The target was dUTP diphosphatase from Pantoea.

Target sequence: MPQIKIKRLTPDAKLPFRGSDGAAAWDITALDVKNNVVLTQGATRQPRAWWVTTGLAVEIPSGYCMKIYPRSGLAVNNFLRLANNVAIIDSDYRGEIKLRMIADEGGQFIEPKAGMVIAQATIEKVESVTWKEVDQLSETARGDGGFGSTTPVQTNPTPVEDNTSTTAADSQEPAQAEESAVNETSTNTKTTSK

Starting nanobody, numbered sequentially along the chain: QVQLVESGGGLVQAGGSLRLSCAVSGRTLDDFDMGWFRQAPGKEREFVAGIFWSGRPAYVADSAKGRFTISRDNAKNSVYLQMDSLKPEDTALYYCAAVGIESFGPKTLPKSYQYWGQGTQVTVSS

Here is the predicted structure of the unmutated complex.
Amino acid sequence: MPQIKIKRLTPDAKLPFRGSDGAAAWDITALDVKNNVVLTQGATRQPRAWWVTTGLAVEIPSGYCMKIYPRSGLAVNNFLRLANNVAIIDSDYRGEIKLRMIADEGGQFIEPKAGMVIAQATIEKVESVTWKEVDQLSETARGDGGFGSTTPVQTNPTPVEDNTSTTAADSQEPAQAEESAVNETSTNTKTTSK
Amino acid sequence: QVQLVESGGGLVQAGGSLRLSCAVSGRTLDDFDMGWFRQAPGKEREFVAGIFWSGRPAYVADSAKGRFTISRDNAKNSVYLQMDSLKPEDTALYYCAAVGIESFGPKTLPKSYQYWGQGTQVTVSS
């Protein structure tokens, strides 16, 4: 279990906390909020973007990163989210954790405010990889399919079914089909490939 | 054009006090995180104290903790370093520095800062 060294850059900063023992992430509290000062050219407009500071800096062990996510309630019900969706904090970053928040279009949004829980964070292991460029990839039942491409094949001649993917899992068929007619001989139409 | 001008340095006896000022022009002070740095002859520039764009004190270097206080006055667009209980080791050229809130670098490092003043000399005699 990694230990994360954390520094409060000012005494008013609040440490991350979990709302419950089963929480998947640690809640992040806003320390200060500043409007996006580049929204105006001599006139004030209602803010729709903010810098939100936390007053926190972390030392994440090598081989790990922190990821900071929106809170689902704020994004879904209050139209307030992170501009970059997920902030990734690398193990060598020592600056203040700061977030750019924006209001989504089409709804009544809530402005971020000091003291508000505005995000949530996880610590994740970072896999170290090397890349090998190849001309060919191995073949699989899915191949280059996606989005349900492994749907089983049904050989029933009556009803027609969407036939994508072959999840072995989805279900190869047995043919279903319809109403029942011959299931084998006439429904061979879409068995294999796409 | 953003400019920073330090003042308030001088010669003082050990145990004395000085107040350094940094006047910022060209933009409002609340656009910047601000820092004070110092450099003694033959040494690298080192962080002394920092203050957030919001006015909250960030922190003070261990060598100055309990003796130096950083503050700001938005009406005068200026940042101050109050230095008390001065020691001969505090003798250095003191610089004010500024960086916009969009910067993500650690504020204790000189390379994180975009704008610098010319410095004001502080000399503490024993």

All structures and binding effects described here were computed, not measured.

The first design changed D31→G in the binder's CDR1, which was predicted to leave it binding the target far less tightly. D31 had formed a salt bridge with target K34, and the glycine variant could not be placed reliably. Glycine has no side chain to pair with a lysine, so losing that charge pair was a plausible cause.

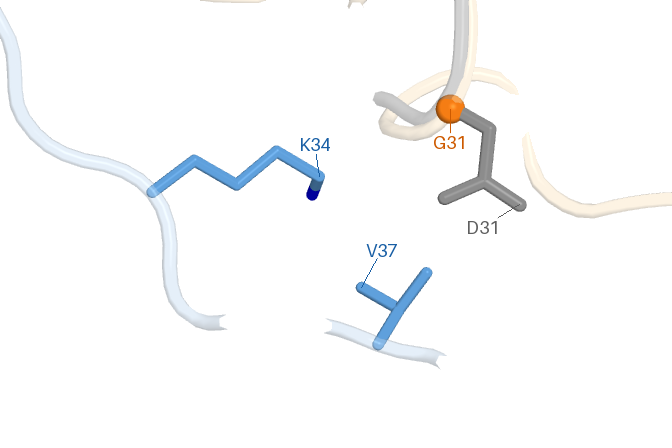
D31→G laid onto the earlier pose near target K34 and V37, with the old residue gray, the new one orange and target residues blue. Throughout, dashed lines are the polar contacts of just the one model drawn; the text goes by what most predictions agree on, which may be fewer bonds.

Introducing Y59→W into CDR2 left the predicted affinity about unchanged, and the starting nanobody remained the running best. Y59 had rested against target L9, whereas the larger tryptophan only grazed it. Elsewhere, binder D33 came near the similarly charged target E96, and binder F104 lost a backbone hydrogen bond to target Y93.

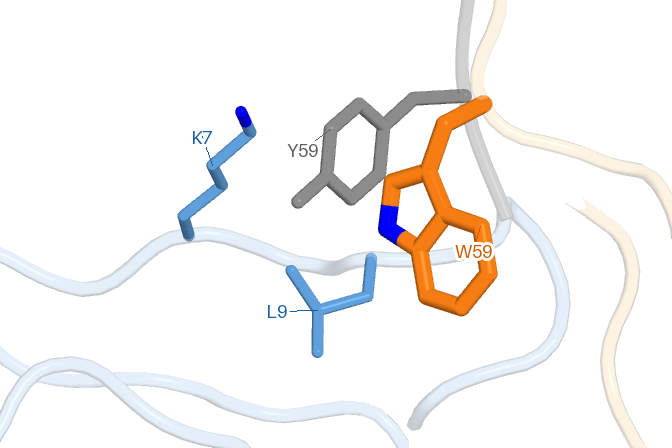
Y59→W beside target K7 and L9.

Against the running best, F104→I in CDR3 lost on predicted binding. Besides making that backbone bond, F104 had lain against target W51, Y93 and K98. With isoleucine, no dependable pose emerged. A short, branched side chain may cover this partly aromatic patch less well than a flat ring.

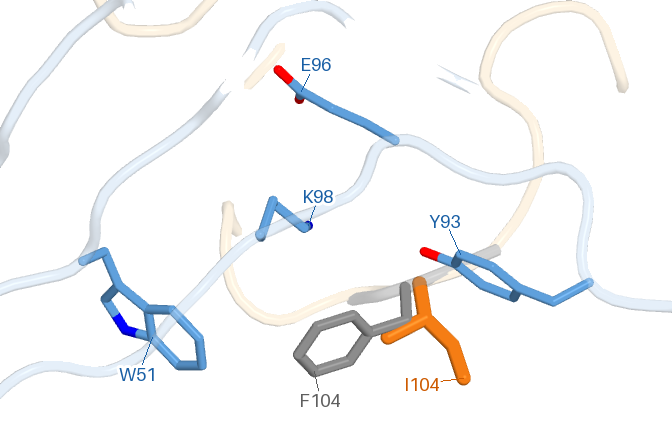
F104→I among target W51, Y93, E96 and K98.

The change D30→R in CDR1 was expected to leave the binder holding the target much more loosely. D30 had made a backbone hydrogen bond to target K34, and the variant's placement was uncertain. Arginine could in principle keep a backbone bond, so the trouble may have been its positive charge near that lysine.

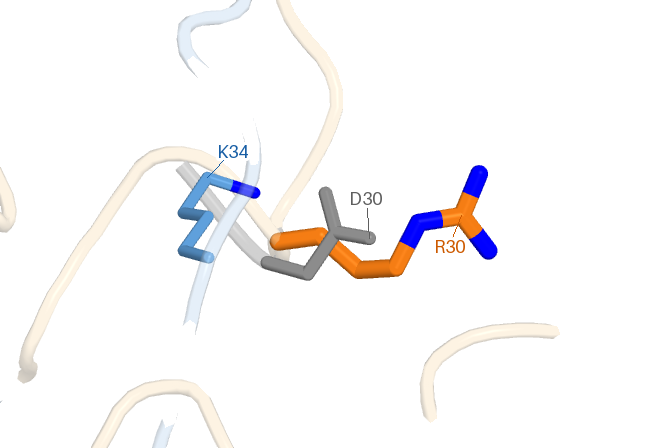
D30→R laid onto the earlier pose beside target K34.

Introducing P106→Q into CDR3 increased the predicted affinity, and this design became the running best. Both proline and glutamine leaned on target R94. Binder D33 approached target E96 and binder F104 lost its backbone bond to target Y93, but the same shifts had brought no gain with Y59→W. The contacts therefore did not explain the improvement, though removing proline's constraint may have let the loop settle better.

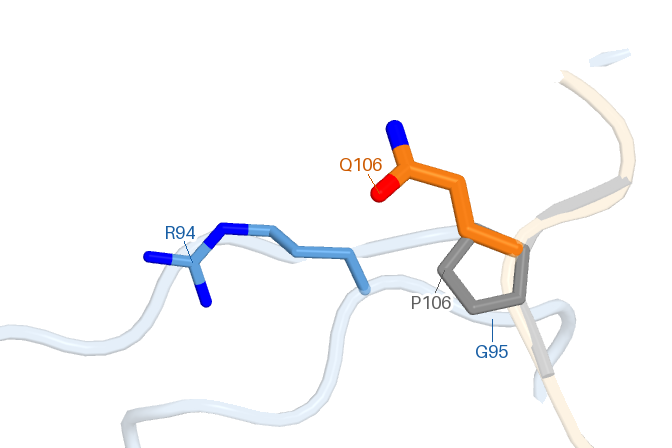
P106→Q beside target R94 and G95.

Against the running best, K107→Y in CDR3 won on predicted binding and was carried forward with Q106. K107 had sat close to another positive charge, target K98, while the tyrosine lay against target L9. Binder Y59 gained contacts with target T10 and P11, and binder I101 with target T53, although binder P57 lost a backbone hydrogen bond to target T10. Relief of repulsion and added nonpolar contact probably both helped.

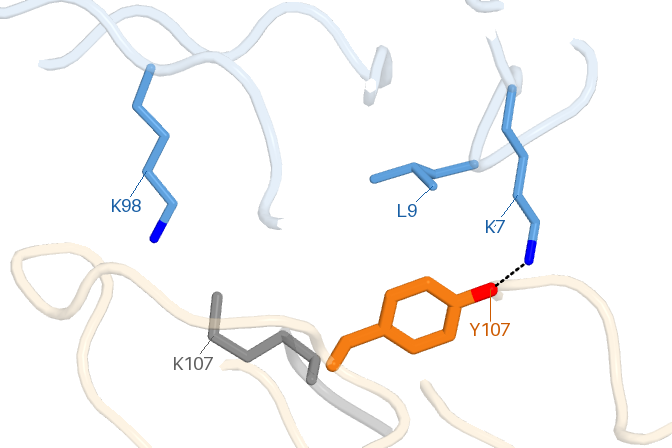
K107→Y with target K7, L9 and K98.

As modelled, G105→L in CDR3 left the binder binding less tightly. The glycine had brushed target Y93, G95 and E96, whereas leucine skimmed only G95. Backbone hydrogen bonds returned from binder P57 to target T10 and from binder F104 to target Y93, so the contacts gave no clear cause. The loop may need glycine's flexibility here.

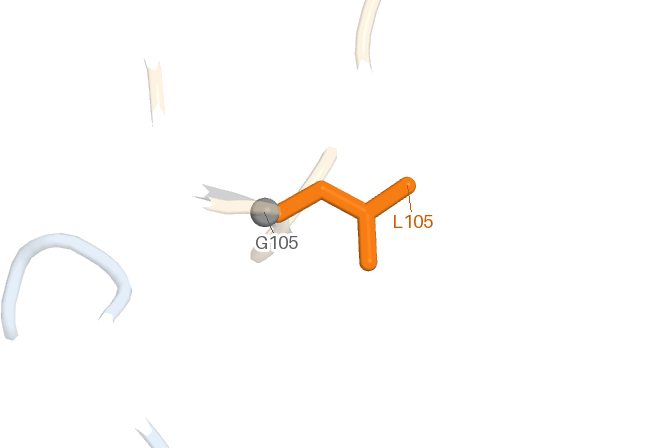
G105→L, with no target residue near enough to draw.

Introducing F104→M made little difference to the computed affinity, and phenylalanine stayed. Methionine kept the contact with target Y93 but gave up those with W51 and K98, while binder D33 gained a salt bridge to target K98. That bridge may have offset the loss, and a long, flexible side chain may fit here better than isoleucine.

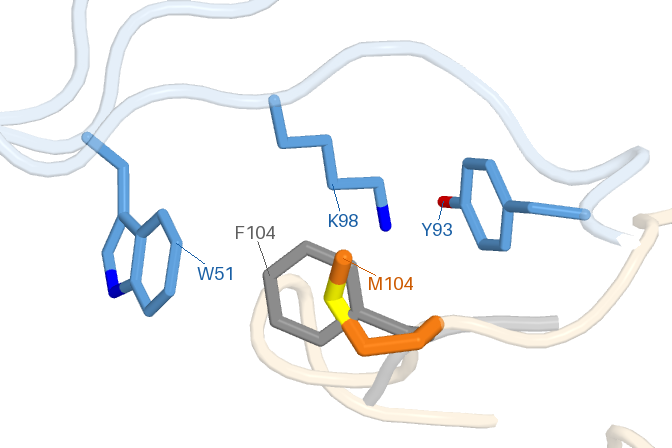
F104→M among target W51, Y93 and K98.

Against the running best, G105→D was predicted to lose on binding. Like leucine, aspartate kept only a faint contact with target G95, and binder F104 regained its backbone bond to target Y93. A nonpolar and an acidic replacement had both fared worse, suggesting that glycine's small size or backbone freedom was what mattered.

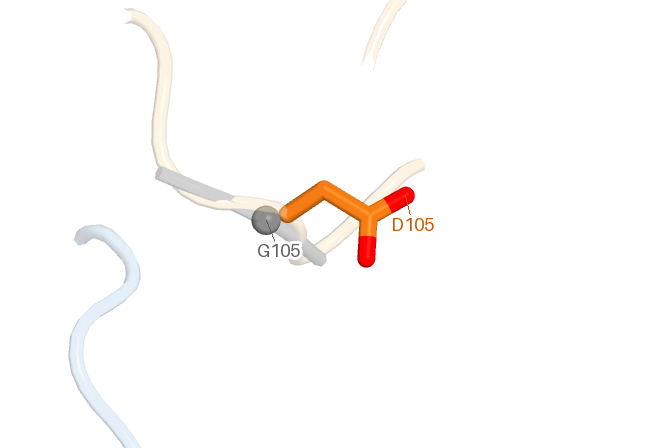
G105→D with the old binder laid onto the new pose and no target residue near enough to draw.

The change R56→E in CDR2 left the binder with far weaker predicted binding. R56 had formed salt bridges with target D12 and D32 while lying along target T10, L31 and D32. The variant had no trustworthy pose. Reversing the charge presumably turned attraction to the two aspartates into repulsion.

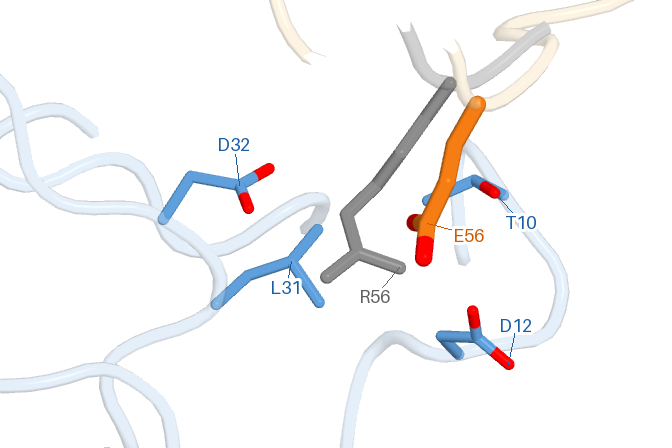
R56→E laid onto the earlier pose near target T10, D12, L31 and D32.

Introducing S54→L into CDR2 sharply decreased the predicted affinity. S54 had nestled against target D32 and hydrogen-bonded to it, and the leucine variant could not be positioned with confidence. Leucine lacks a hydroxyl and would probably crowd that charged group with nonpolar bulk.

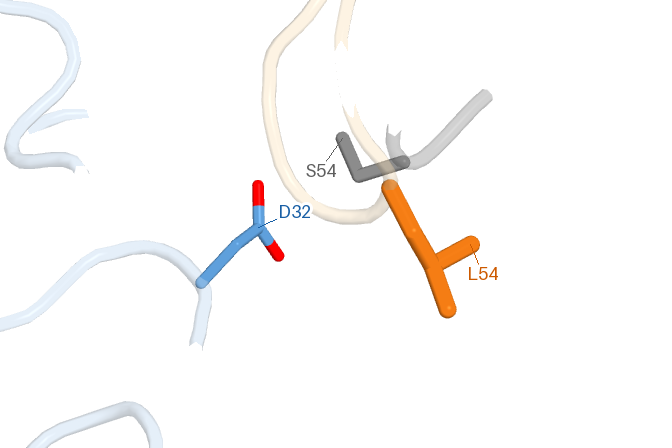
S54→L laid onto the earlier pose beside target D32.

Against the running best, R56→S lost heavily on computed binding. No reliable arrangement replaced the one in which arginine bridged target D12 and D32. Because serine is neutral, this suggested that avoiding repulsion was not enough, and that arginine's own contacts were needed.

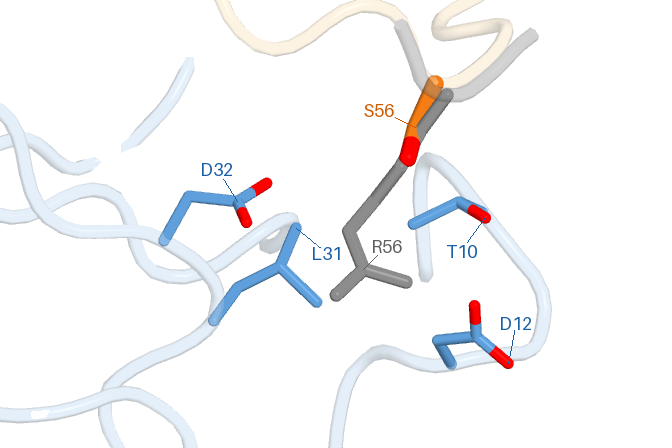
R56→S with target T10, D12, L31 and D32.

With R56→N, the binder was expected to bind far less tightly. Its pose, too, was unresolved. Asparagine can form hydrogen bonds, but it probably lacked both the reach and the positive charge to engage target D12 and D32 as arginine had.

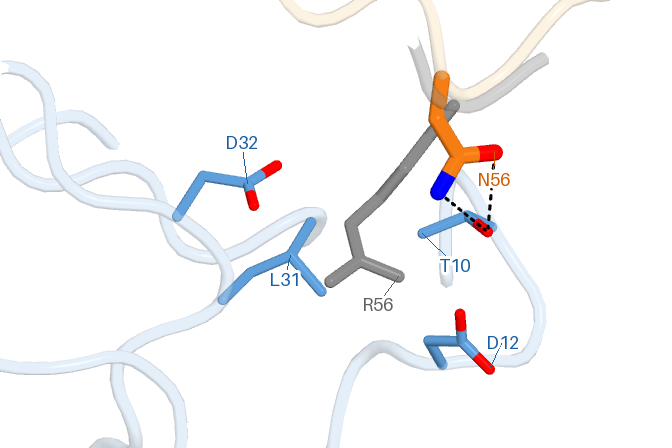
R56→N with target T10, D12, L31 and D32.

Introducing S54→K greatly lowered the modelled affinity. The change removed the serine that had bonded to target D32 and yielded no convincing pose. Although lysine complements aspartate in charge, it did no better than to join leucine among the heavy losses, suggesting that this position needs a small side chain.

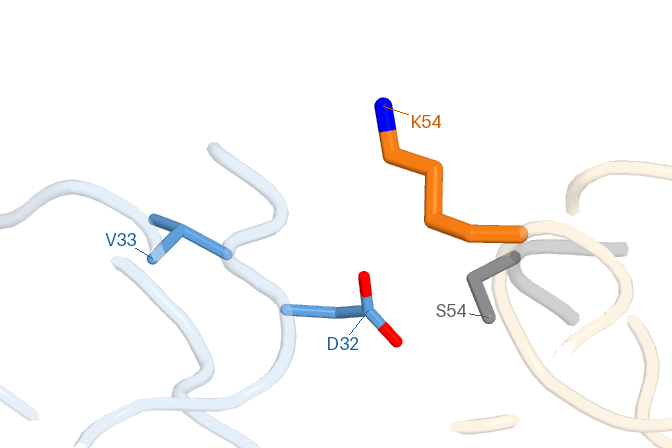
S54→K laid onto the earlier pose near target D32 and V33.

Against the running best, Q106→Y lost on predicted binding. Tyrosine kept glutamine's contact with target R94, added contacts with target L9 and G95, and hydrogen-bonded to target K7. These gains did not explain the loss, a reminder that more contacts need not make a better design.

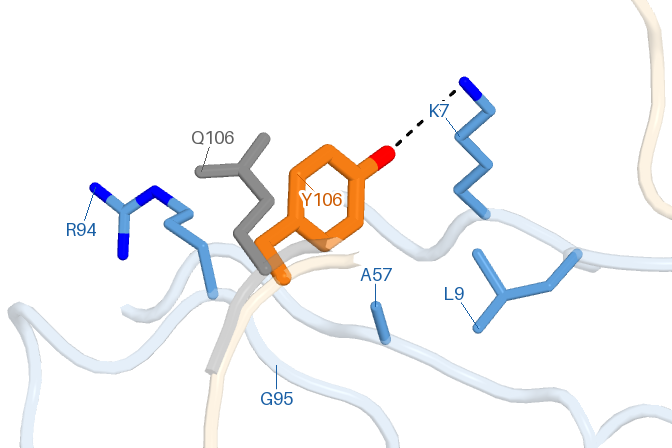
Q106→Y among target K7, L9, R94 and G95.

The best design overall carried P106→Q and K107→Y. It was predicted to bind far better than the starting nanobody, with moderate confidence in its modelled interface.

Final sequence: QVQLVESGGGLVQAGGSLRLSCAVSGRTLDDFDMGWFRQAPGKEREFVAGIFWSGRPAYVADSAKGRFTISRDNAKNSVYLQMDSLKPEDTALYYCAAVGIESFGQYTLPKSYQYWGQGTQVTVSS

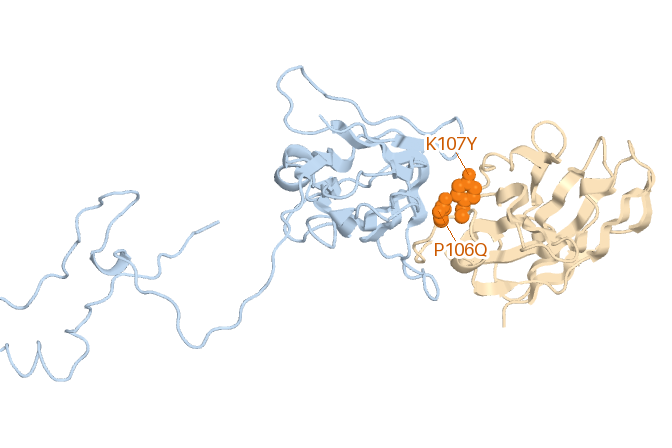
The final complex, with the target pale blue, the binder pale orange and the side chains from P106→Q and K107→Y as orange spheres.

For this target, the predictions favored a binder anchored by polar contacts: acidic D30 and D31 near target K34, a small hydrogen-bonding S54 against target D32, and a long, positive R56 reaching target D12 and D32. Every replacement tried at these positions brought a large predicted loss. Binder F52, W53, I101 and S103 also lined the interface but were never varied, and tryptophan offered no advantage over Y59.

In CDR3, the predictions favored phenylalanine or methionine over isoleucine at 104, glycine at 105, glutamine over proline or tyrosine at 106, and tyrosine at 107 against target L9. They argued against bulk at binder positions 54 and 105, loss of the positive charge at 56, and positive side chains at 30 and 107, close to target K34 and K98.